The target is bacterial single-stranded DNA-binding protein.

Target sequence: MAGSVNKVIIIGNLGQDPEIRNFDNGGKVANLSVATSETWKDRNTGERRERTEWHRVAIFNTALVGLAEQYLKKGSKVYLEGQLETRKWQDQSGQDRYTTEVVLRPYNGEMTFLDGKGDGGQDQAANPAPAPAGKDHDDEIPF

Starting minibinder sequence: SEHMFFYELKREPPRIRRALERLLRRLQSMGYEAAIWVEELGDGGYYLFARVEDASKELLREIIEFLSRLVARQ

Modelled complex:
Amino acid sequence: MAGSVNKVIIIGNLGQDPEIRNFDNGGKVANLSVATSETWKDRNTGERRERTEWHRVAIFNTALVGLAEQYLKKGSKVYLEGQLETRKWQDQSGQDRYTTEVVLRPYNGEMTFLDGKGDGGQDQAANPAPAPAGKDHDDEIPF
Amino acid sequence: SEHMFFYELKREPPRIRRALERLLRRLQSMGYEAAIWVEELGDGGYYLFARVEDASKELLREIIEFLSRLVARQ
């Protein structure tokens, strides 16, 4: 239906290195586990509280998979734009299972690395024009 | 060594589930550890996954040819 929006934006940190899977008929996928946290002050005790939510992220864009493999690791901070997708599958006992992930596809997903000591640059994977490294810095940083 | 295959389909081809079951049983009867499954998408589409351990290059080519023909059917 025209007029729908399915967009997820996450800034968070990886809980482990990206899991990269290569397919023998071509293509790659990267799976990320990304944490987001919120904090607040407990009204009764004055203590600071924190809640962490873990998000499953699947990247089906081969260029972004390559960048994730090269530059992301446990603890890395990323900006992601993607869509929620739910898939149905059967486990070994024949029961239906449902998994919801944030999915980055070639034409509607973005990923930016935020883990820049020395003010790392940006990479705009959703933009087909090649982005120059926008500035000044080290080869270890993708920007 | 693990080998994986992935296809995305806009709709389910006719008789694909029976053909996948036959492929899986054949691989298992040949002694391979294998799995084949589908994941349904909310828009009527499907992800098709296959996995096989320790297959020769020749068998991998045959699997790709079989699956590619199967997913191209109406």
């Amino acid at each position: 239906m025209a007029g729908s929006v399915n967009k997820v934006i996450i800034i968070g940190n990886l809980g482990q290195d990206p899991e990269i899977r290569n397919f023998d008929n071509g293509g790659k996928v990267a799976n990320l586990s990304v944490a987001t946290s919120e904090t607040w002050k407990d009204r009764n005790t004055g203590e600071r509280r924190e809640r962490t939510e873990w998000h499953r992220v699947a990247i089906f864009n081969t260029a972004l998979v390559g960048l994730a493999e090269q530059y992301l690791k446990k603890g890395s901070k990323v900006y992601l734009e993607g869509q929620l997708e739910t898939r149905k599958w059967q486990d070994q006992s024949g029961q239906d299972r449902y998994t919801t992930e944030v999915v980055l596809r070639p034409y509607n997903g973005e990923m930016t690395f935020l883990d820049g000591k020395g003010d790392g640059g940006q990479d705009q994977a959703a933009n087909p024009a090649p982005a120059p490294a926008g500035k000044d810095h080290d080869d270890e940083i993708p920007f | 060594s693990e080998h994986m295959f992935f296809y995305e389909l806009k709709r389910e081809p006719p008789r694909i589930r029976r053909a996948l079951e036959r492929l899986l049983r054949r691989l298992q009867s040949m002694g391979y550890e294998a799995a084949i499954w589908v994941e349904e998408l909310g828009d009527g589409g499907y992800y098709l996954f296959a996995r096989v351990e320790d297959a020769s290059k020749e068998l991998l080519r045959e699997i790709i040819e079989f699956l590619s023909r199967l997913v191209a059917r109406q």

None of these binders has been made or assayed, so every structure and every effect on binding is a prediction.

## Variant 1: Pro14Ala

Pro14Ala, in the binder's first helix, lowers predicted affinity relative to the starting sequence, which remains the working design. The proline has no lasting contact with the target, and the alanine variant cannot be placed on the target reliably. The contacts do not explain the loss.

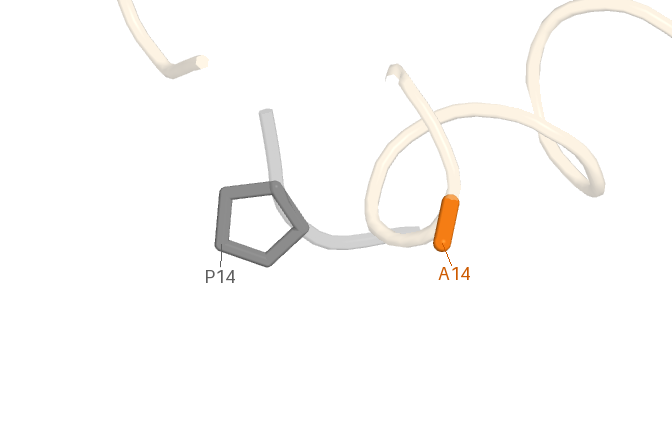
Pro14Ala overlaid on the earlier pose, with the old side chain gray and the new one orange; target residues, blue in these close-ups, are too distant to appear. Dashes in these pictures mark polar contacts in a single prediction; the text follows the consensus of the predictions, so the two can differ.

## Variant 2: Glu40Tyr

With Glu40Tyr, in the second strand, predicted affinity is lower. The binder's Glu40 forms a backbone-to-backbone hydrogen bond with target Lys88 and rests against that residue, whereas the variant has no well-defined binding mode. Tyrosine could make the same backbone bond, so the cost may lie in its bulk or in losing a negative charge beside the lysine.

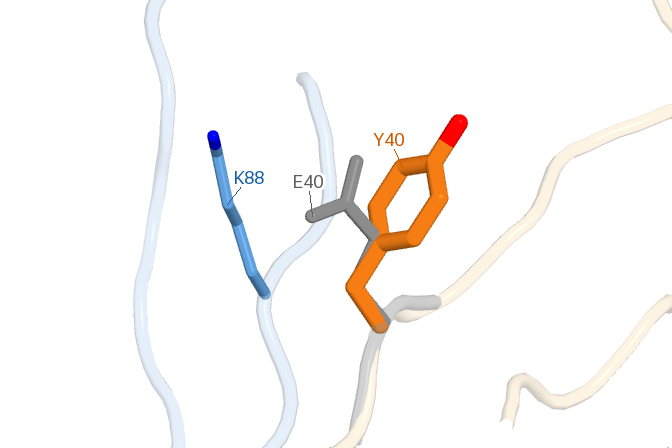
Glu40Tyr superimposed on the earlier pose, beside target Lys88.

## Variant 3: Leu41Met

Leu41Met, one position further along, gives lower predicted affinity. The leucine lies against target Arg87; with methionine, the binder's placement is uncertain. A branched side chain may support this arrangement better than a longer, more flexible one.

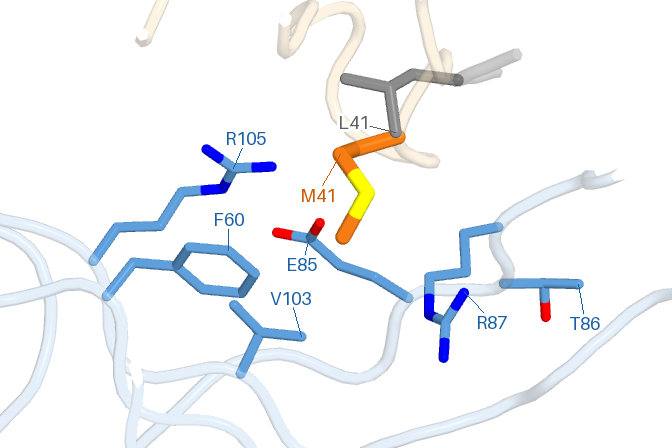
Leu41Met with target Phe60, Glu85, Thr86, Arg87, Val103 and Arg105.

## Variant 4: Ile64Met

Ile64Met, in the second helix, leaves predicted affinity about the same. Both side chains touch target Asn25, which suggests that this contact tolerates different hydrophobic shapes. The working design keeps isoleucine.

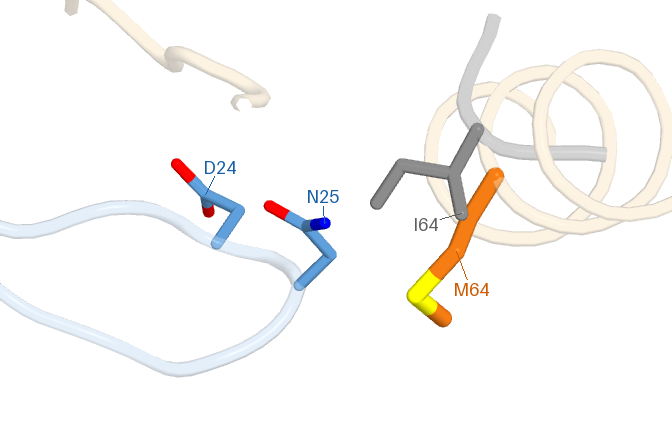
Ile64Met next to target Asp24 and Asn25.

## Variant 5: Phe5Tyr

Phe5Tyr adds a hydroxyl to a ring in the first strand, and predicted affinity drops. The phenylalanine sits against target Asp24, but the tyrosine variant yields no dependable model of the complex. Accommodating the polar group could carry a cost in this particular design, though no contact is available to confirm it.

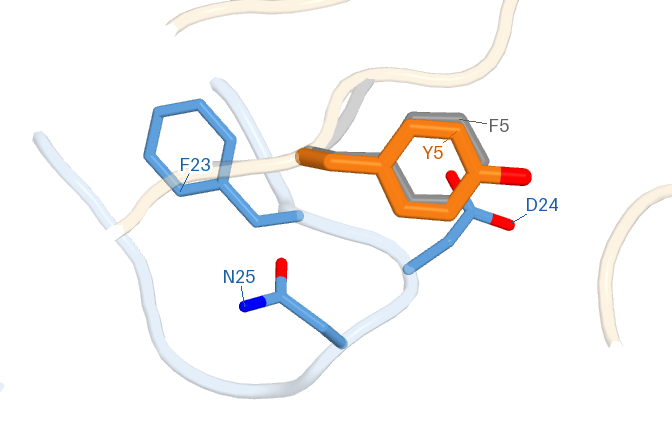
Phe5Tyr placed on the earlier pose, with target Phe23, Asp24 and Asn25.

## Variant 6: His3Tyr

For His3Tyr, also in the first strand, predicted affinity is lower. The histidine both touches and hydrogen-bonds to target Asp24, and its replacement leaves the pose unresolved. Tyrosine can donate a hydrogen bond too, but its hydroxyl lies farther from the backbone and may overshoot the aspartate.

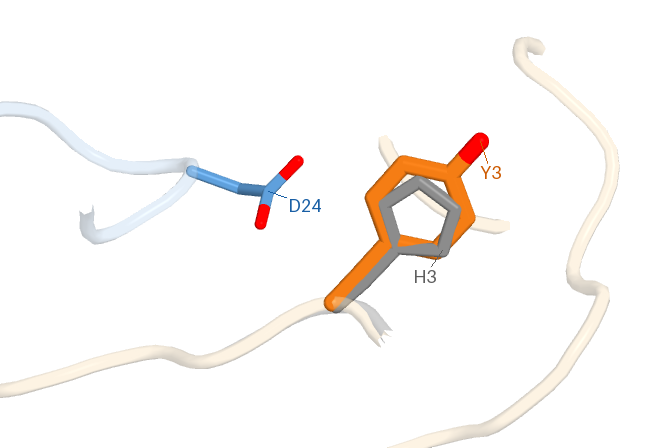
His3Tyr overlaid on the earlier pose, near target Asp24.

## Variant 7: Tyr47Ile

Tyr47Ile, in the third strand, reduces predicted affinity. The tyrosine fits against target Phe60 and Arg87 and hydrogen-bonds to target Arg105. Isoleucine offers neither a flat aromatic face nor a hydroxyl, which plausibly explains why this variant cannot be positioned with confidence. The starting sequence is still the working design.

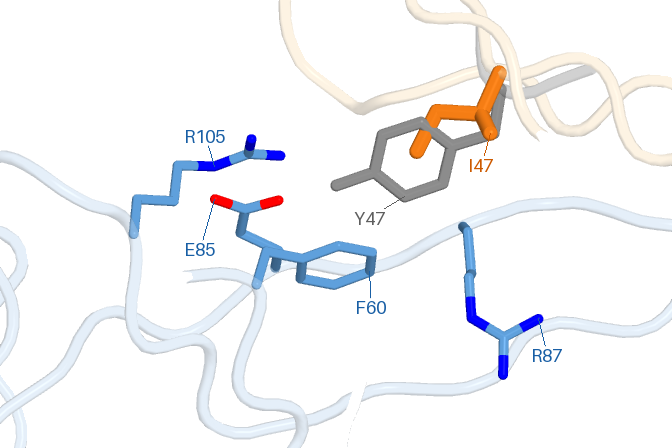
Tyr47Ile superimposed on the earlier pose, among target Phe60, Glu85, Arg87 and Arg105.

## Variant 8: Gly42Leu

Gly42Leu, in the loop after the second strand, raises predicted affinity. Glycine only grazes target Thr86. In a shifted pose, leucine makes a backbone-to-backbone hydrogen bond with that residue and nestles against target Thr86 and Tyr98. The likely benefit is twofold: the side chain covers nonpolar surface, and a less flexible backbone may pair more readily with the target strand. The mutation joins the working design.

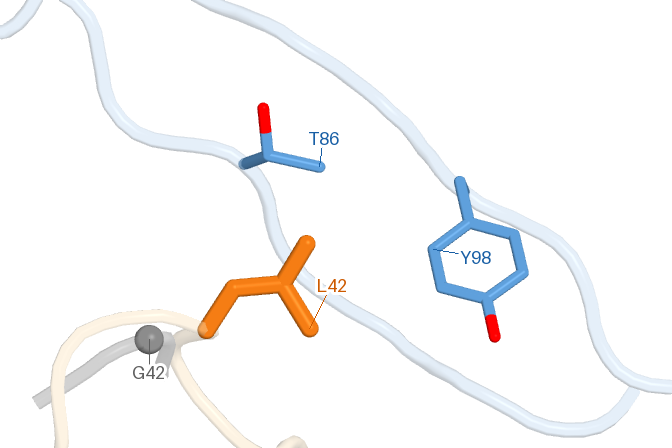
Gly42Leu with target Thr86 and Tyr98.

## Variant 9: Pro14Ala with Leu42 present

Pro14Ala, now made alongside the binder's Leu42, gives higher predicted affinity and is carried forward. The pose moves, but neither proline nor alanine holds a target contact, so any benefit appears indirect. Alanine generally suits a helix better, yet that cannot be the whole reason, because the same mutation is unfavorable in the starting sequence. Its effect evidently depends on the rest of the binder.

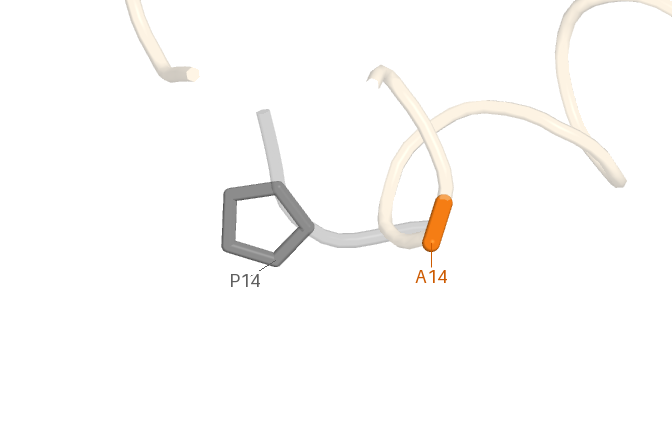
Pro14Ala with the previous binder overlaid on the new pose and no target residue near enough to show.

## Variant 10: Arg73Tyr

Arg73Tyr, in the second helix, makes little difference to predicted affinity compared with the Pro14Ala/Gly42Leu working design. Neither residue engages the target consistently. As the pose shifts, binder Trp37 meets target Ile141, while binder Glu39 stops packing against target Arg87. These changes may offset each other, and the mutation is not kept.

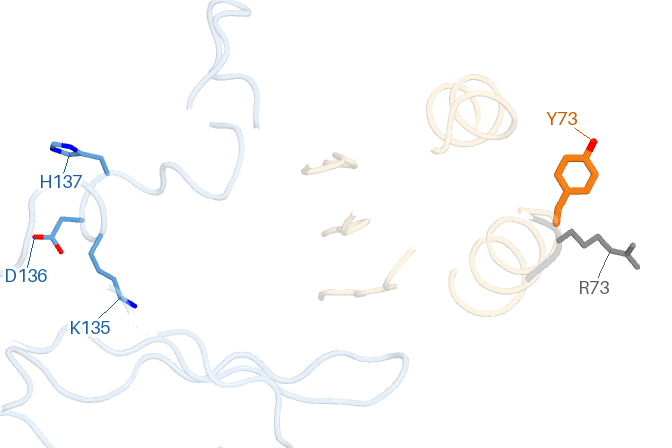
Arg73Tyr with target Lys135, Asp136 and His137.

## Variant 11: Val71Ser

After Val71Ser, in the same helix, predicted affinity is essentially unchanged. The binder settles differently, but neither valine nor serine has a persistent partner on the target, consistent with a position outside the interface. Valine stays.

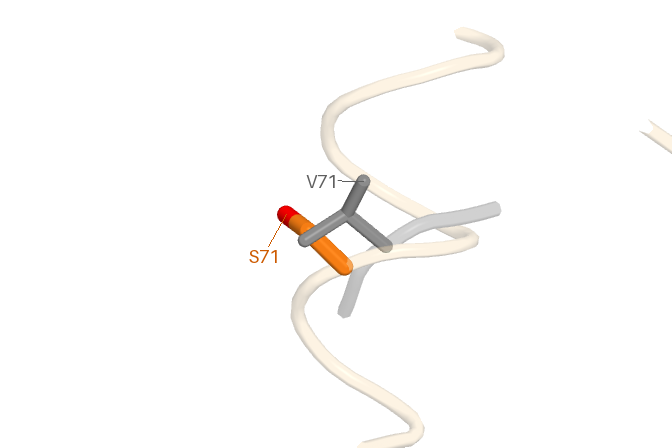
Val71Ser, with no target residue within drawing distance.

## Variant 12: Asp43Gly

Asp43Gly, in the loop beside binder Leu42, makes predicted affinity much higher and enters the working design. Locally little changes: aspartate brushes target Glu85, and glycine brushes target Thr86. The pose shifts, however, bringing binder Trp37 against target Pro142 and binder Phe49 against target Phe143. In exchange, binder Glu39 and Leu41 give up their packing with target Arg87, and binder Tyr47 loses a hydrogen bond it had formed to target Glu85.

Removing a carboxylate near the target's glutamate may relieve repulsion, and glycine may let the loop turn so that the aromatic residues better reach the target's C-terminal tail. This variant does not separate those possibilities.

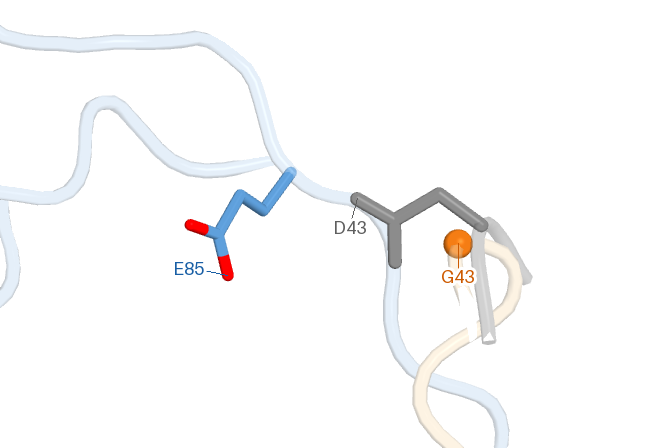
Asp43Gly beside target Glu85.

## Variant 13: Glu8Thr

Glu8Thr, in the first strand, has about the same predicted affinity as the working design. Glutamate forms a salt bridge with target Arg105, while threonine makes no sustained contact. The bridge seems to add little overall, perhaps because its attraction only just repays the cost of stripping water from both charges. Glutamate is retained.

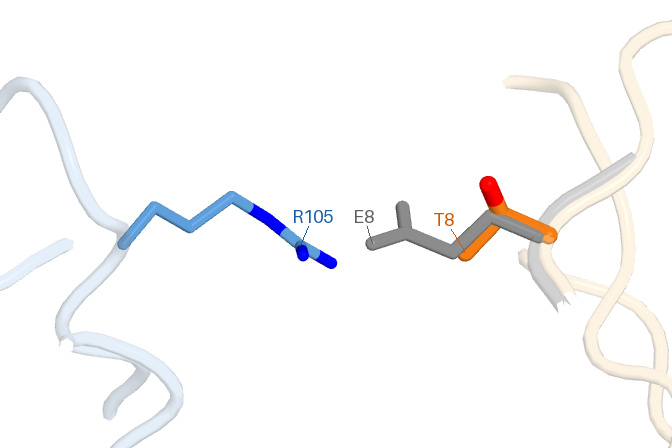
Glu8Thr near target Arg105.

## Variant 14: Glu39Arg

Glu39Arg reverses a charge in the second strand, and predicted affinity is much lower. Glutamate forms a salt bridge with target Arg87 and leans on target Trp89. Arginine loses both interactions and puts a positive charge close to the target's arginine, so repulsion probably compounds the loss. The hydrogen bond from binder Tyr47 to target Glu85 returns without rescuing the variant, and the working design keeps Glu39.

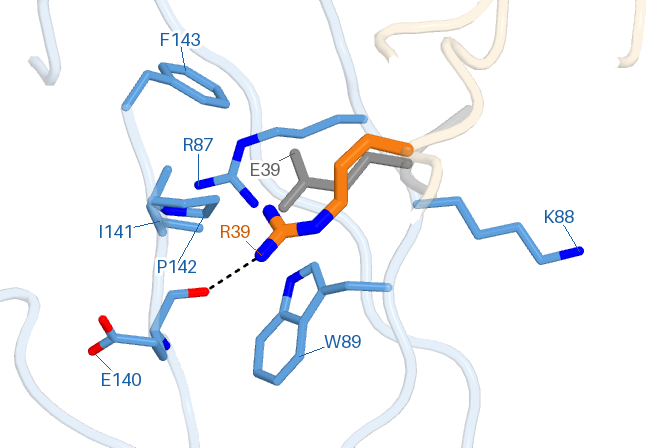
Glu39Arg with target Arg87, Lys88, Trp89 and tail residues Glu140 to Phe143.

## Variant 15: Phe5Met

With Phe5Met, predicted affinity holds roughly level. In the working design, this first-strand phenylalanine touches target Asp24 and Asn25. Methionine keeps only the asparagine contact, while binder Leu60 comes against the aspartate and may compensate. The ring appears dispensable here, but the mutation is not adopted.

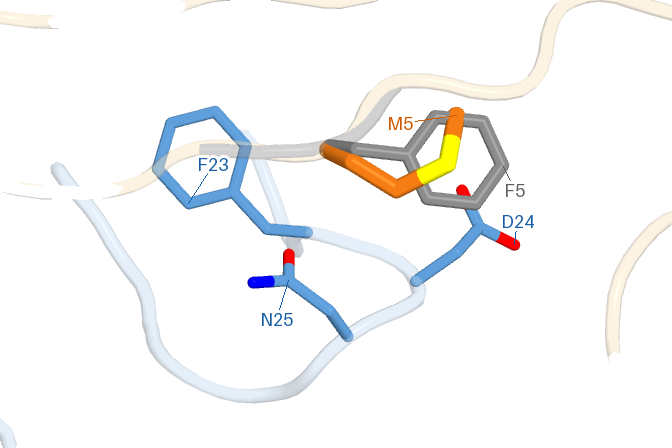
Phe5Met alongside target Phe23, Asp24 and Asn25.

## Variant 16: Phe5Tyr with Ala14, Leu42 and Gly43 present

Phe5Tyr, repeated on the current working design, produces no appreciable change in predicted affinity. Tyrosine preserves the contacts with target Asp24 and Asn25. The hydroxyl is thus tolerated here, which suggests that its earlier penalty reflects the starting design's pose or a more fragile interface. Phenylalanine remains.

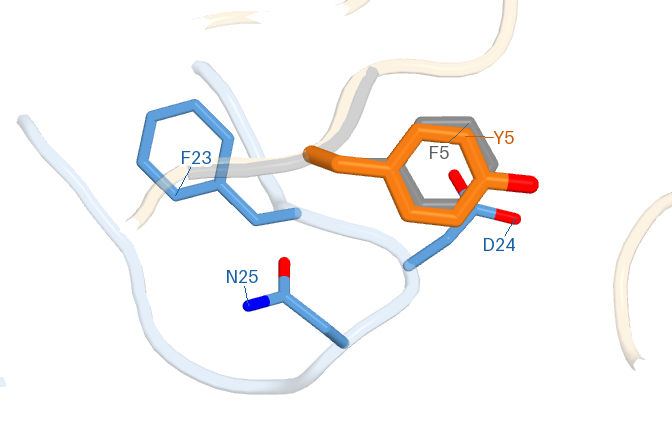
Phe5Tyr with target Phe23, Asp24 and Asn25.

## The resulting design and the target's preferences

The best design overall is Pro14Ala/Gly42Leu/Asp43Gly, with a confidently modelled interface and much higher predicted affinity than the start.

Final sequence: SEHMFFYELKREPARIRRALERLLRRLQSMGYEAAIWVEELLGGGYYLFARVEDASKELLREIIEFLSRLVARQ

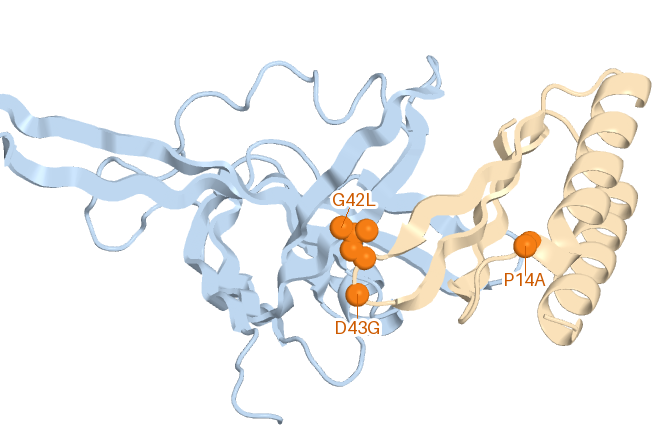
The whole final complex, with the target pale blue, the binder pale orange and the Pro14Ala/Gly42Leu/Asp43Gly mutations as orange spheres.

The predictions favor a binder that makes backbone hydrogen bonds to two stretches of the target. Binder Met4 and Phe6 bond to target Asp24 and Asn25, while binder Glu40 and Leu42 pair with target Lys88 and Thr86. Hydrophobic side chains complete the surface: binder Met4 and Phe6 cover target Phe23, binder Phe6 and Tyr47 meet target Phe60, and binder Met4, Trp37 and Phe49 receive the target's tail from Ile141 to Phe143. The roles of binder positions 4, 6, 37 and 49 rest on modelled contacts alone, since no variant changes them.

The strongest predicted preferences in the binder are glutamate over arginine at 39, facing target Arg87, and glycine over aspartate at 43. Position 42 favors a hydrophobic leucine against target Thr86 and Tyr98. Judged in the starting design, position 3 favors a hydrogen-bonding histidine, and position 47 an aromatic ring bearing a hydroxyl. Alanine at 14 helps with Leu42 present but hurts in the starting sequence. Positions 8, 64, 71 and 73 accept the replacements tried, as does position 5 in the final design.

The predictions argue most clearly against a positive charge at binder position 39 and against restoring the acidic residue at 43, near target Glu85. They also disfavor tyrosine at 3 or 40, methionine at 41 and isoleucine at 47, though these are assessed only in the starting design and could behave differently once the pose has moved.